# A Nanobody Against a Bacterial DUF2200 Protein, Swap by Swap

## The starting pose

The target is a DUF2200 domain-containing protein from bacteria, and the binder is a nanobody. Every structure and binding effect described here is computed; nothing has been measured in a laboratory. Residues are numbered sequentially along each chain, not by an antibody scheme.

Target sequence: MDTVIYWFTGYDKEGLQAQLEKEVDIETFFAEAPQMHPNASKIKGVVCGVRVEEIADPLMQKIRWLDKLVDELAKGKAMEKVLRS

Starting binder sequence: DVQLVESGGGLVQPGGSLRLSCAYSGSISSILGIDWYRQAPGKERELVAGIFILGKKSADSTNYADSVKGRFTISRDSAKNTVYLQMNSLKPEDTAVYYCNALSWVDLRLGHYWGQGTQVTVSS

Backbone model:
């Protein structure tokens, strides 16, 4: 789980802990992310009834991209497949 | 722990209205969004509506299943830590157990957390 978040956002453990302890909203969480992964745009498919590649709002797309990765891990997808290369 | 408690279910005639509540509590303050799902007997659980809490600078984001658009409205009262589902023009096919689900941080993990459900029955 933590590996996906580090890959997706560029946070390390300390940076992630700091933002969550500060209780930043999700808008700030992504705005202050050290490096959103350039391959995030390769995330495709449906999560919670929403096709992620078709989301127009950039903030909602980032939320659903992350949600899609979390769902894939929960369903047993191999980490090397979850982390888009 | 994230805890979700649904309420407001009951028996109603076709064309009637109900308002469901999803009260959320626990040691977590990082709920990103709440979805309502429903499951009728013998059917798969399906998304009904969702609301995402984006931040102080952005309005909440809402989405609906096509089958409920124009009839159901999702809303939030942050002072009460509660998400509502207003259900109008109810039909027999809306009969189901309704669940709320949170996308939320717990420690450094992001996950989905479910309530126990509340029964809605639409019958003449």
């Amino acid at each position: 789980m933590d590996t996906v978040i580090y890959w997706f956002t560029g946070y390390d453990k300390e940076g992630l802990q700091a933002q969550l302890e500060k209780e930043v909203d999700i808008e700030t969480f992504f705005a202050e992310a050290p490096q959103m992964h350039p391959n995030a745009s390769k995330i495709k498919g449906v999560v919670c009834g929403v096709r992620v590649e078709e989301i127009a709002d950039p903030l909602m797309q980032k939320i659903r991209w992350l949600d899609k990765l979390v769902d894939e891990l929960a369903k047993g997808k191999a980490m090397e497949k979850v982390l888009r290369s | 722990d994230v805890q979700l408690v649904e309420s407001g279910g009951g028996l109603v005639q076709p064309g009637g209205s109900l308002r469901l509540s999803c009260a959320y509590s626990g040691s977590i303050s990082s709920i990103l969004g709440i979805d309502w799902y429903r499951q009728a007997p013998g059917k798969e659980r399906e998304l009904v509506a969702g609301i995402f809490i984006l931040g102080k600078k952005s309005a909440d984001s809402t989405n609906y299943a096509d089958s409920v658009k124009g009839r159901f409205t999702i809303s939030r009262d942050s002072a009460k830590n509660t998400v509502y589902l207003q259900m109008n023009s109810l039909k027999p096919e809306d009969t189901a157990v309704y669940y709320c689900n949170a996308l939320s941080w717990v420690d450094l993990r992001l996950g989905h957390y479910w309530g126990q459900g509340t029964q809605v029955t639409v019958s003449s």

In the starting model, all three binding loops (CDRs) meet a surface built mostly from target helices. CDR3 supplies the greasy center: the binder's W105 sits among the target's I5, L16, L20 and F29, with L108 on K13, L16 and Q17, and L110 on L66 and V70. CDR2 places F52 against M60, I63 and R64, while its tip faces an acidic stretch, E23 to E27. CDR1 adds S29 beside E23 and L32 beside I26.

## Across the three loops

The first step swaps three binder residues at once. F52 covers M60, I63 and R64; L54 touches L59 and shares a backbone hydrogen bond with E27; L108 covers K13, L16 and Q17. Does F52→V/L54→A/L108→I confer improved recognition of the target?

Prediction: No, recognition worsens. V52 still meets M60 and I63 and adds L59, but A54 only grazes D25 and I26, and I108 turns toward D2, L16 and L20. K56 also loses its backbone hydrogen bond to D25. Lost nonpolar contact at position 54 may contribute, though three swaps together can't be untangled.

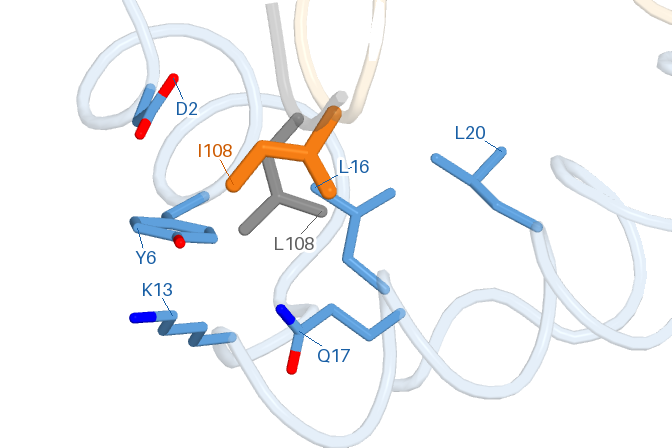
L108→I near the target's D2, K13, L16, Q17 and L20, with the old side chain gray, the new one orange and the target's residues blue. Only one of the repeated predictions is pictured each time, with dashes for its possible hydrogen bonds; some don't hold up in repeat predictions, and the text doesn't count them.

The next step returns to the starting design and alters L32, which touches I26, L103, which touches D67, and R109, which touches M1. Does the L32→Q/L103→W/R109→Y variant hold on to the target more tightly?

Prediction: Seemingly not; its grip loosens greatly. The model doesn't settle on a trustworthy pose, so the new contacts can't be read and can't explain the drop.

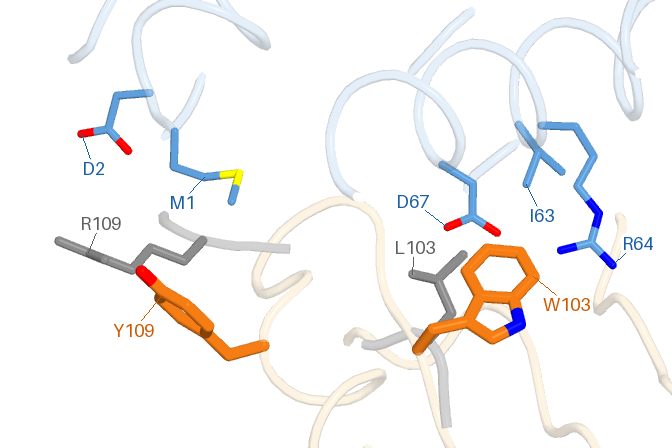
L103→W and R109→Y, laid onto the earlier design's pose, near the target's M1, D2, I63, R64 and D67.

## CDR1 and the base of CDR2

Now L32 changes alone. In the starting design, still the best design so far, it rests on the target's I26. Is binding to the target diminished in the L32→V variant?

Prediction: No; it is enhanced. V32 touches both I26 and I63, so a compact nonpolar side chain probably suits this greasy spot. The swap is carried forward.

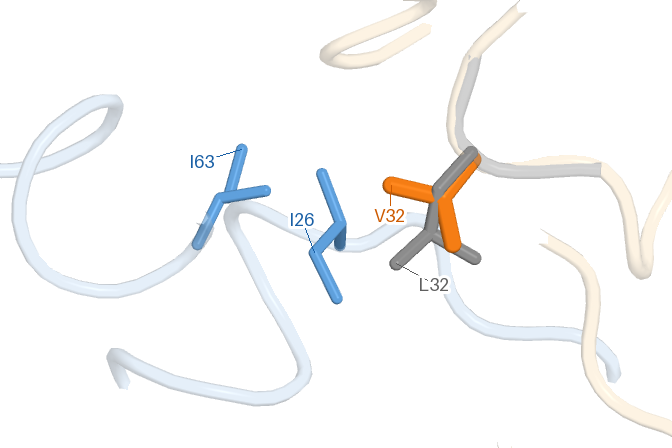
L32→V beside the target's I26 and I63.

With V32 in place, three more positions change: G33, which has no steady target contact; F52, on M60, I63 and R64; and K56, which only grazes D25. Does G33→I/F52→I/K56→R confer improved recognition of the target?

Prediction: Yes, recognition improves. I33 reaches M60 and I63, I52 covers L59, M60 and I63, and R56 forms a salt bridge with E27. There are costs: L54 loses L59 and its hydrogen bond with E27, and the binder's D35 comes near the target's D67, a like charge. Added nonpolar contact and the new charge pair likely outweigh them, but the credit can't be divided. All three swaps are kept.

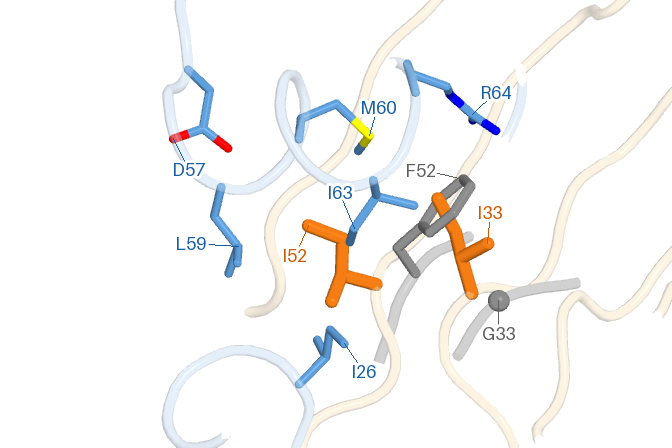
G33→I and F52→I near the target's I26, D57, L59, M60, I63 and R64.

## The CDR2 tip and the far side of CDR3

L54, at the tip of CDR2, now touches D25. Does the L54→N variant hold on to the target more tightly?

Prediction: Seemingly not; its grip loosens. Yet N54 keeps D25, its side chain hydrogen-bonds to the backbone of V24, and its backbone pairs with that of I26. The contacts don't explain the loss.

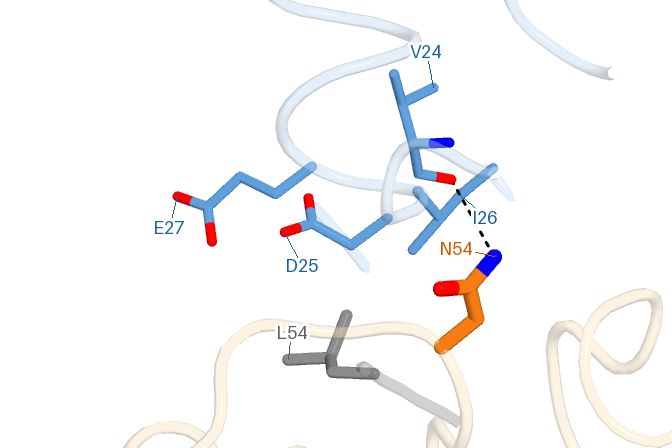
L54→N near the target's V24, D25, I26 and E27.

L54 therefore stays. The next step changes G55, which brushes D25; L103, which lightly meets I63 and D67; and L110, which rests on L66. Is binding to the target diminished in the G55→D/L103→V/L110→I variant?

Prediction: Yes, diminished. The pose shifts: D55 has no steady contact, V103 grazes I63 and R64, and I110 touches L66 and D67. V32 and I52 both lose I63. A negative charge at 55, facing an acidic stretch, may be unwelcome, but no single swap can be blamed.

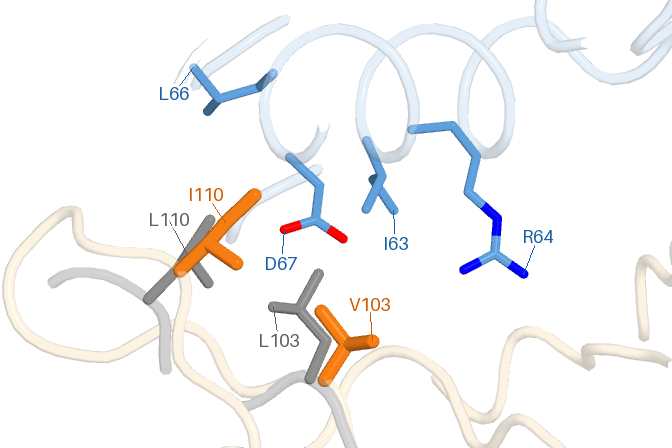
L103→V and L110→I near the target's I63, R64, L66 and D67, with the old binder laid onto the new pose.

I52, carried forward earlier, covers L59, M60 and I63. Does I52→L confer improved recognition of the target?

Prediction: No, recognition worsens. L52 touches the same three residues, so the contact list offers no explanation for the preference between two side chains of equal size.

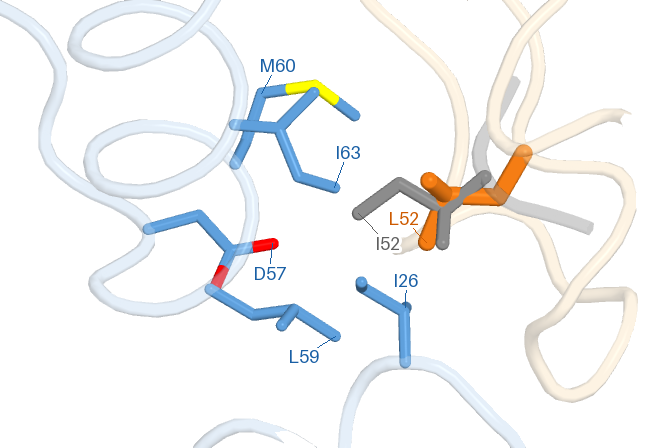
I52→L near the target's I26, D57, L59, M60 and I63.

Another trio follows on the best design so far: G55, grazing D25; D107, faintly near L20; and L110, on L66. Does the G55→T/D107→R/L110→F variant hold on to the target more tightly?

Prediction: Seemingly not; its grip loosens. F110 spreads over I26, I63, L66 and D67, and R107 covers L20, but T55 finds no steady partner. I52 loses I63 and L54 loses D25. The larger ring at 110 may crowd its neighbors, though the swaps aren't separated.

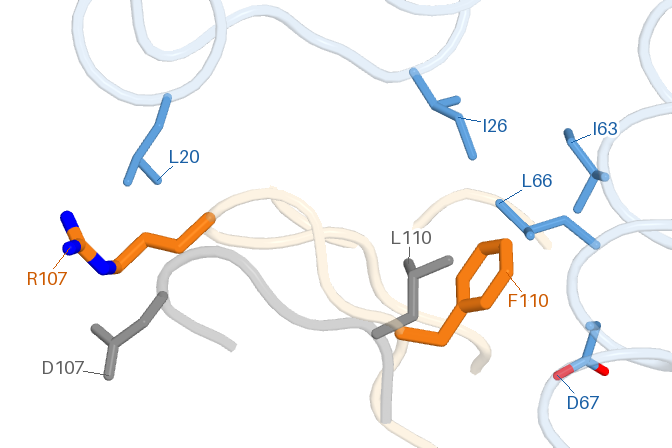
D107→R and L110→F near the target's L20, I26, I63, L66 and D67, with the old binder laid onto the new pose.

## Along CDR3

L103 only lightly meets I63 and D67, which seems to leave room for something larger. Is binding to the target diminished in the L103→Y variant?

Prediction: Yes, greatly diminished. Y103 gains plenty locally, touching I63 and D67 and hydrogen-bonding to R64 and D67. But the pose shifts, and I52 loses I63 while L54 loses D25. The bulkier ring probably gains its contacts at the expense of others.

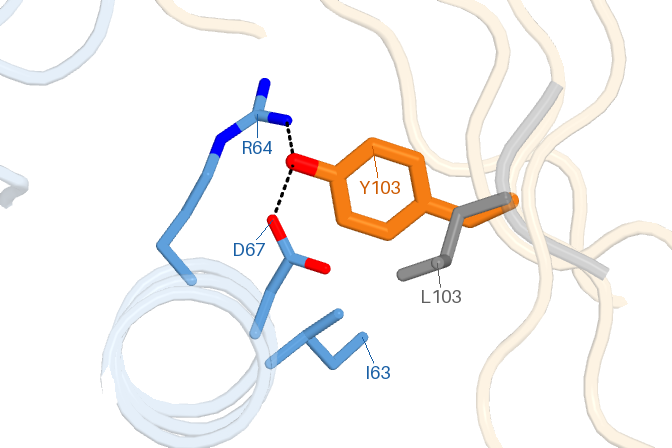
L103→Y near the target's I63, R64 and D67, with the old binder laid onto the new pose.

R109 rests on the target's M1, at the edge of the interface. Does R109→K confer improved recognition of the target?

Prediction: No, recognition worsens. K109 merely grazes M1 and D2. The charge is unchanged, so the weaker contact with M1 is the likelier reason.

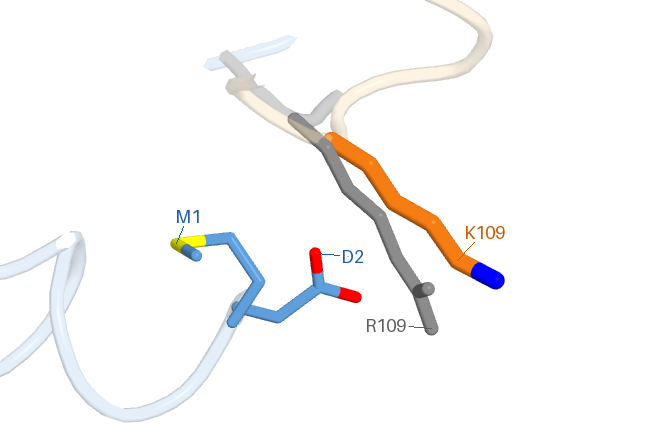
R109→K near the target's M1 and D2.

Next, L110 is tested alone, starting from its contact with L66. Does the L110→V variant hold on to the target more tightly?

Prediction: Seemingly not; its grip loosens greatly. V110 actually touches more residues, M1, I5 and L66, and H112 gains V70, while L54 loses D25. These contacts don't account for so large a drop.

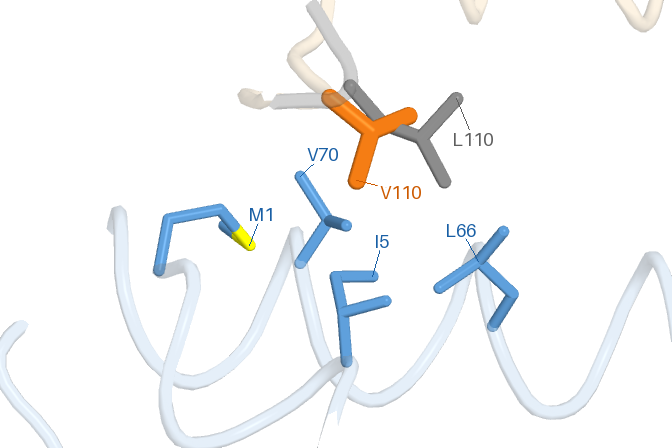
L110→V near the target's M1, I5, L66 and V70.

The same leucine can also give way to an aromatic residue. Is binding to the target diminished in the L110→Y variant?

Prediction: Yes, greatly diminished. Y110 keeps L66, but W105 loses L16 and L108 loses K13. A large ring with a polar hydroxyl probably fits poorly here and disturbs its neighbors.

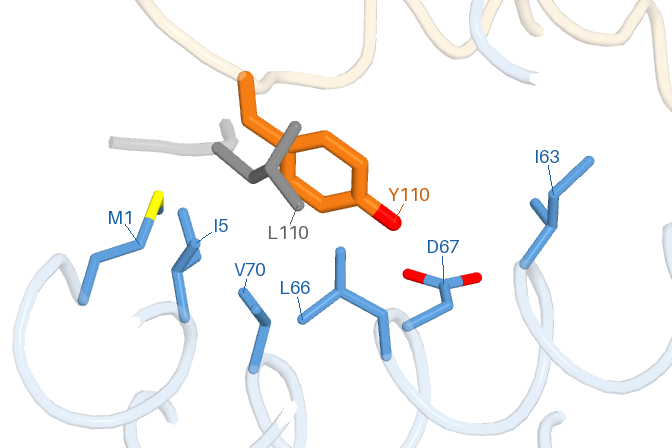
L110→Y near the target's M1, I5, I63, L66, D67 and V70.

## CDR1 and the acidic stretch

Attention returns to the residues facing E23 to E27. S29 grazes E23, L54 touches D25, and R56 holds a salt bridge with E27. Does S29→M/L54→K/R56→A confer improved recognition of the target?

Prediction: No, recognition worsens. M29 settles on E23, K54 reaches E23, V24 and D25, and A56 touches D25 and E27. The binder's K57 even takes over the salt bridge with E27, so the contacts leave the loss unexplained.

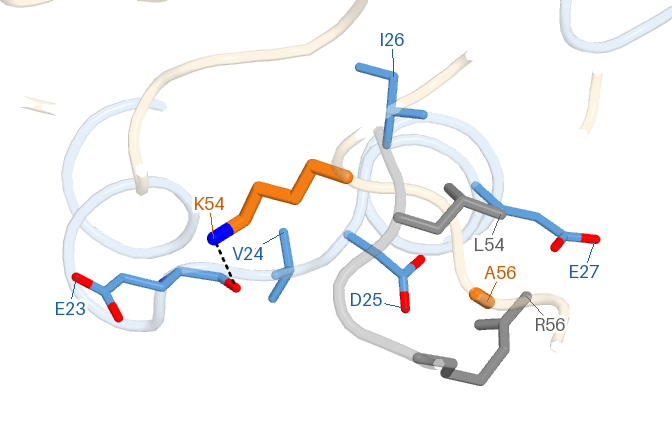
L54→K and R56→A near the target's E23, V24, D25, I26 and E27.

In CDR1, S29 grazes E23, V32 touches I26 and I63, and I33 touches M60 and I63. Does the S29→Y/V32→S/I33→G variant hold on to the target more tightly?

Prediction: Seemingly not; its grip loosens greatly. The modelled pose is too uncertain to read contacts from. Removing two nonpolar side chains from a greasy patch is a plausible cause, but the swaps come together.

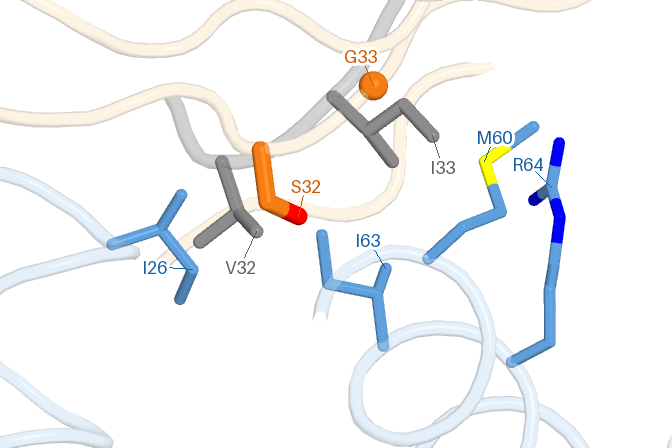
V32→S and I33→G near the target's I26, M60, I63 and R64.

G55, which brushes D25, now changes by itself. Is binding to the target diminished in the G55→S variant?

Prediction: Yes, diminished. S55 gains a hydrogen bond to E27, and R56 now touches D25, so the visible contacts point the other way and don't explain the result.

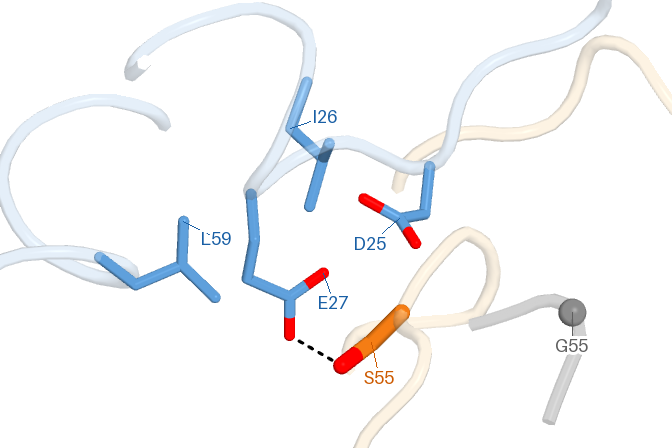
G55→S near the target's D25, I26, E27 and L59, with the old binder laid onto the new pose.

The next step spans CDR2: G50 grazes M60 and R64, G55 brushes D25, and K57 has no steady contact. Does G50→L/G55→T/K57→R confer improved recognition of the target?

Prediction: Yes, recognition improves. L50 covers M60, T55 makes a backbone hydrogen bond to D25, and R57 forms a salt bridge with E27. R56 moves onto D25, and D35 is no longer close to D67. More nonpolar contact and a well-placed positive charge likely help, as a group. All three swaps are kept.

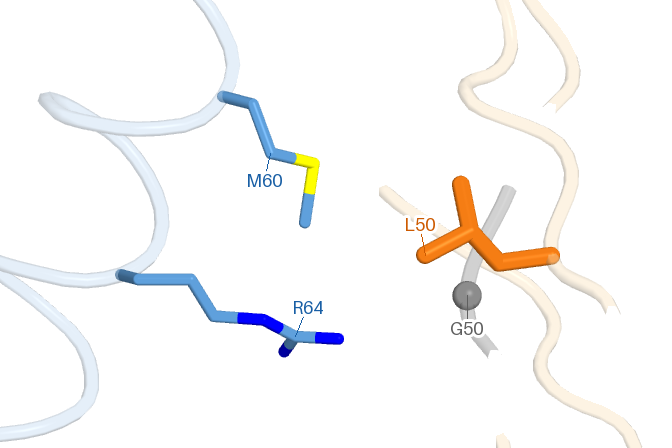
G50→L near the target's M60 and R64.

## The complete interface

That gives the overall best design, with V32, I33, L50, I52, T55, R56 and R57 replacing the original residues. It is predicted to bind far better than the starting design. D35 now forms a salt bridge with the target's R64, while W105 keeps its original greasy contacts.

Final binder sequence: DVQLVESGGGLVQPGGSLRLSCAYSGSISSIVIIDWYRQAPGKERELVALIIILTRRSADSTNYADSVKGRFTISRDSAKNTVYLQMNSLKPEDTAVYYCNALSWVDLRLGHYWGQGTQVTVSS

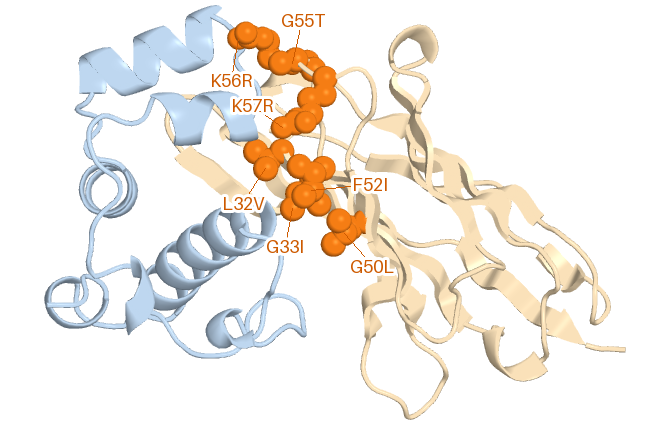
The whole final complex, with the target pale blue, the binder pale orange and the side chains that differ from the start shown as orange spheres.

## What this target wants from a binder

The predictions favor compact, nonpolar side chains against I26, M60 and I63. Valine beats leucine at 32, and isoleucine beats leucine at 52. Isoleucine at 33 and leucine at 50 appear only in successful groups, so their individual value is less certain.

In CDR3, the predictions favor keeping L110: valine or tyrosine alone is far worse, and groups containing isoleucine or phenylalanine also lose. L103 is best left alone too, since tyrosine there costs a great deal despite its extra contacts. R109 is preferred to lysine. W105 fills the greasy center but is never varied, so its importance is only inferred.

Facing D25 and E27, arginines at 56 and 57 make sensible charge partners, though both arrive in groups. L54 is worth keeping, as asparagine alone does worse. Position 55 depends on its surroundings: serine alone loses, while threonine appears in both a losing and a winning group. Avoid adding negative charge here, a caution that rests on chemistry and one mixed step. Above all, a new contact is not automatically a gain if the rest of the interface must move to make it.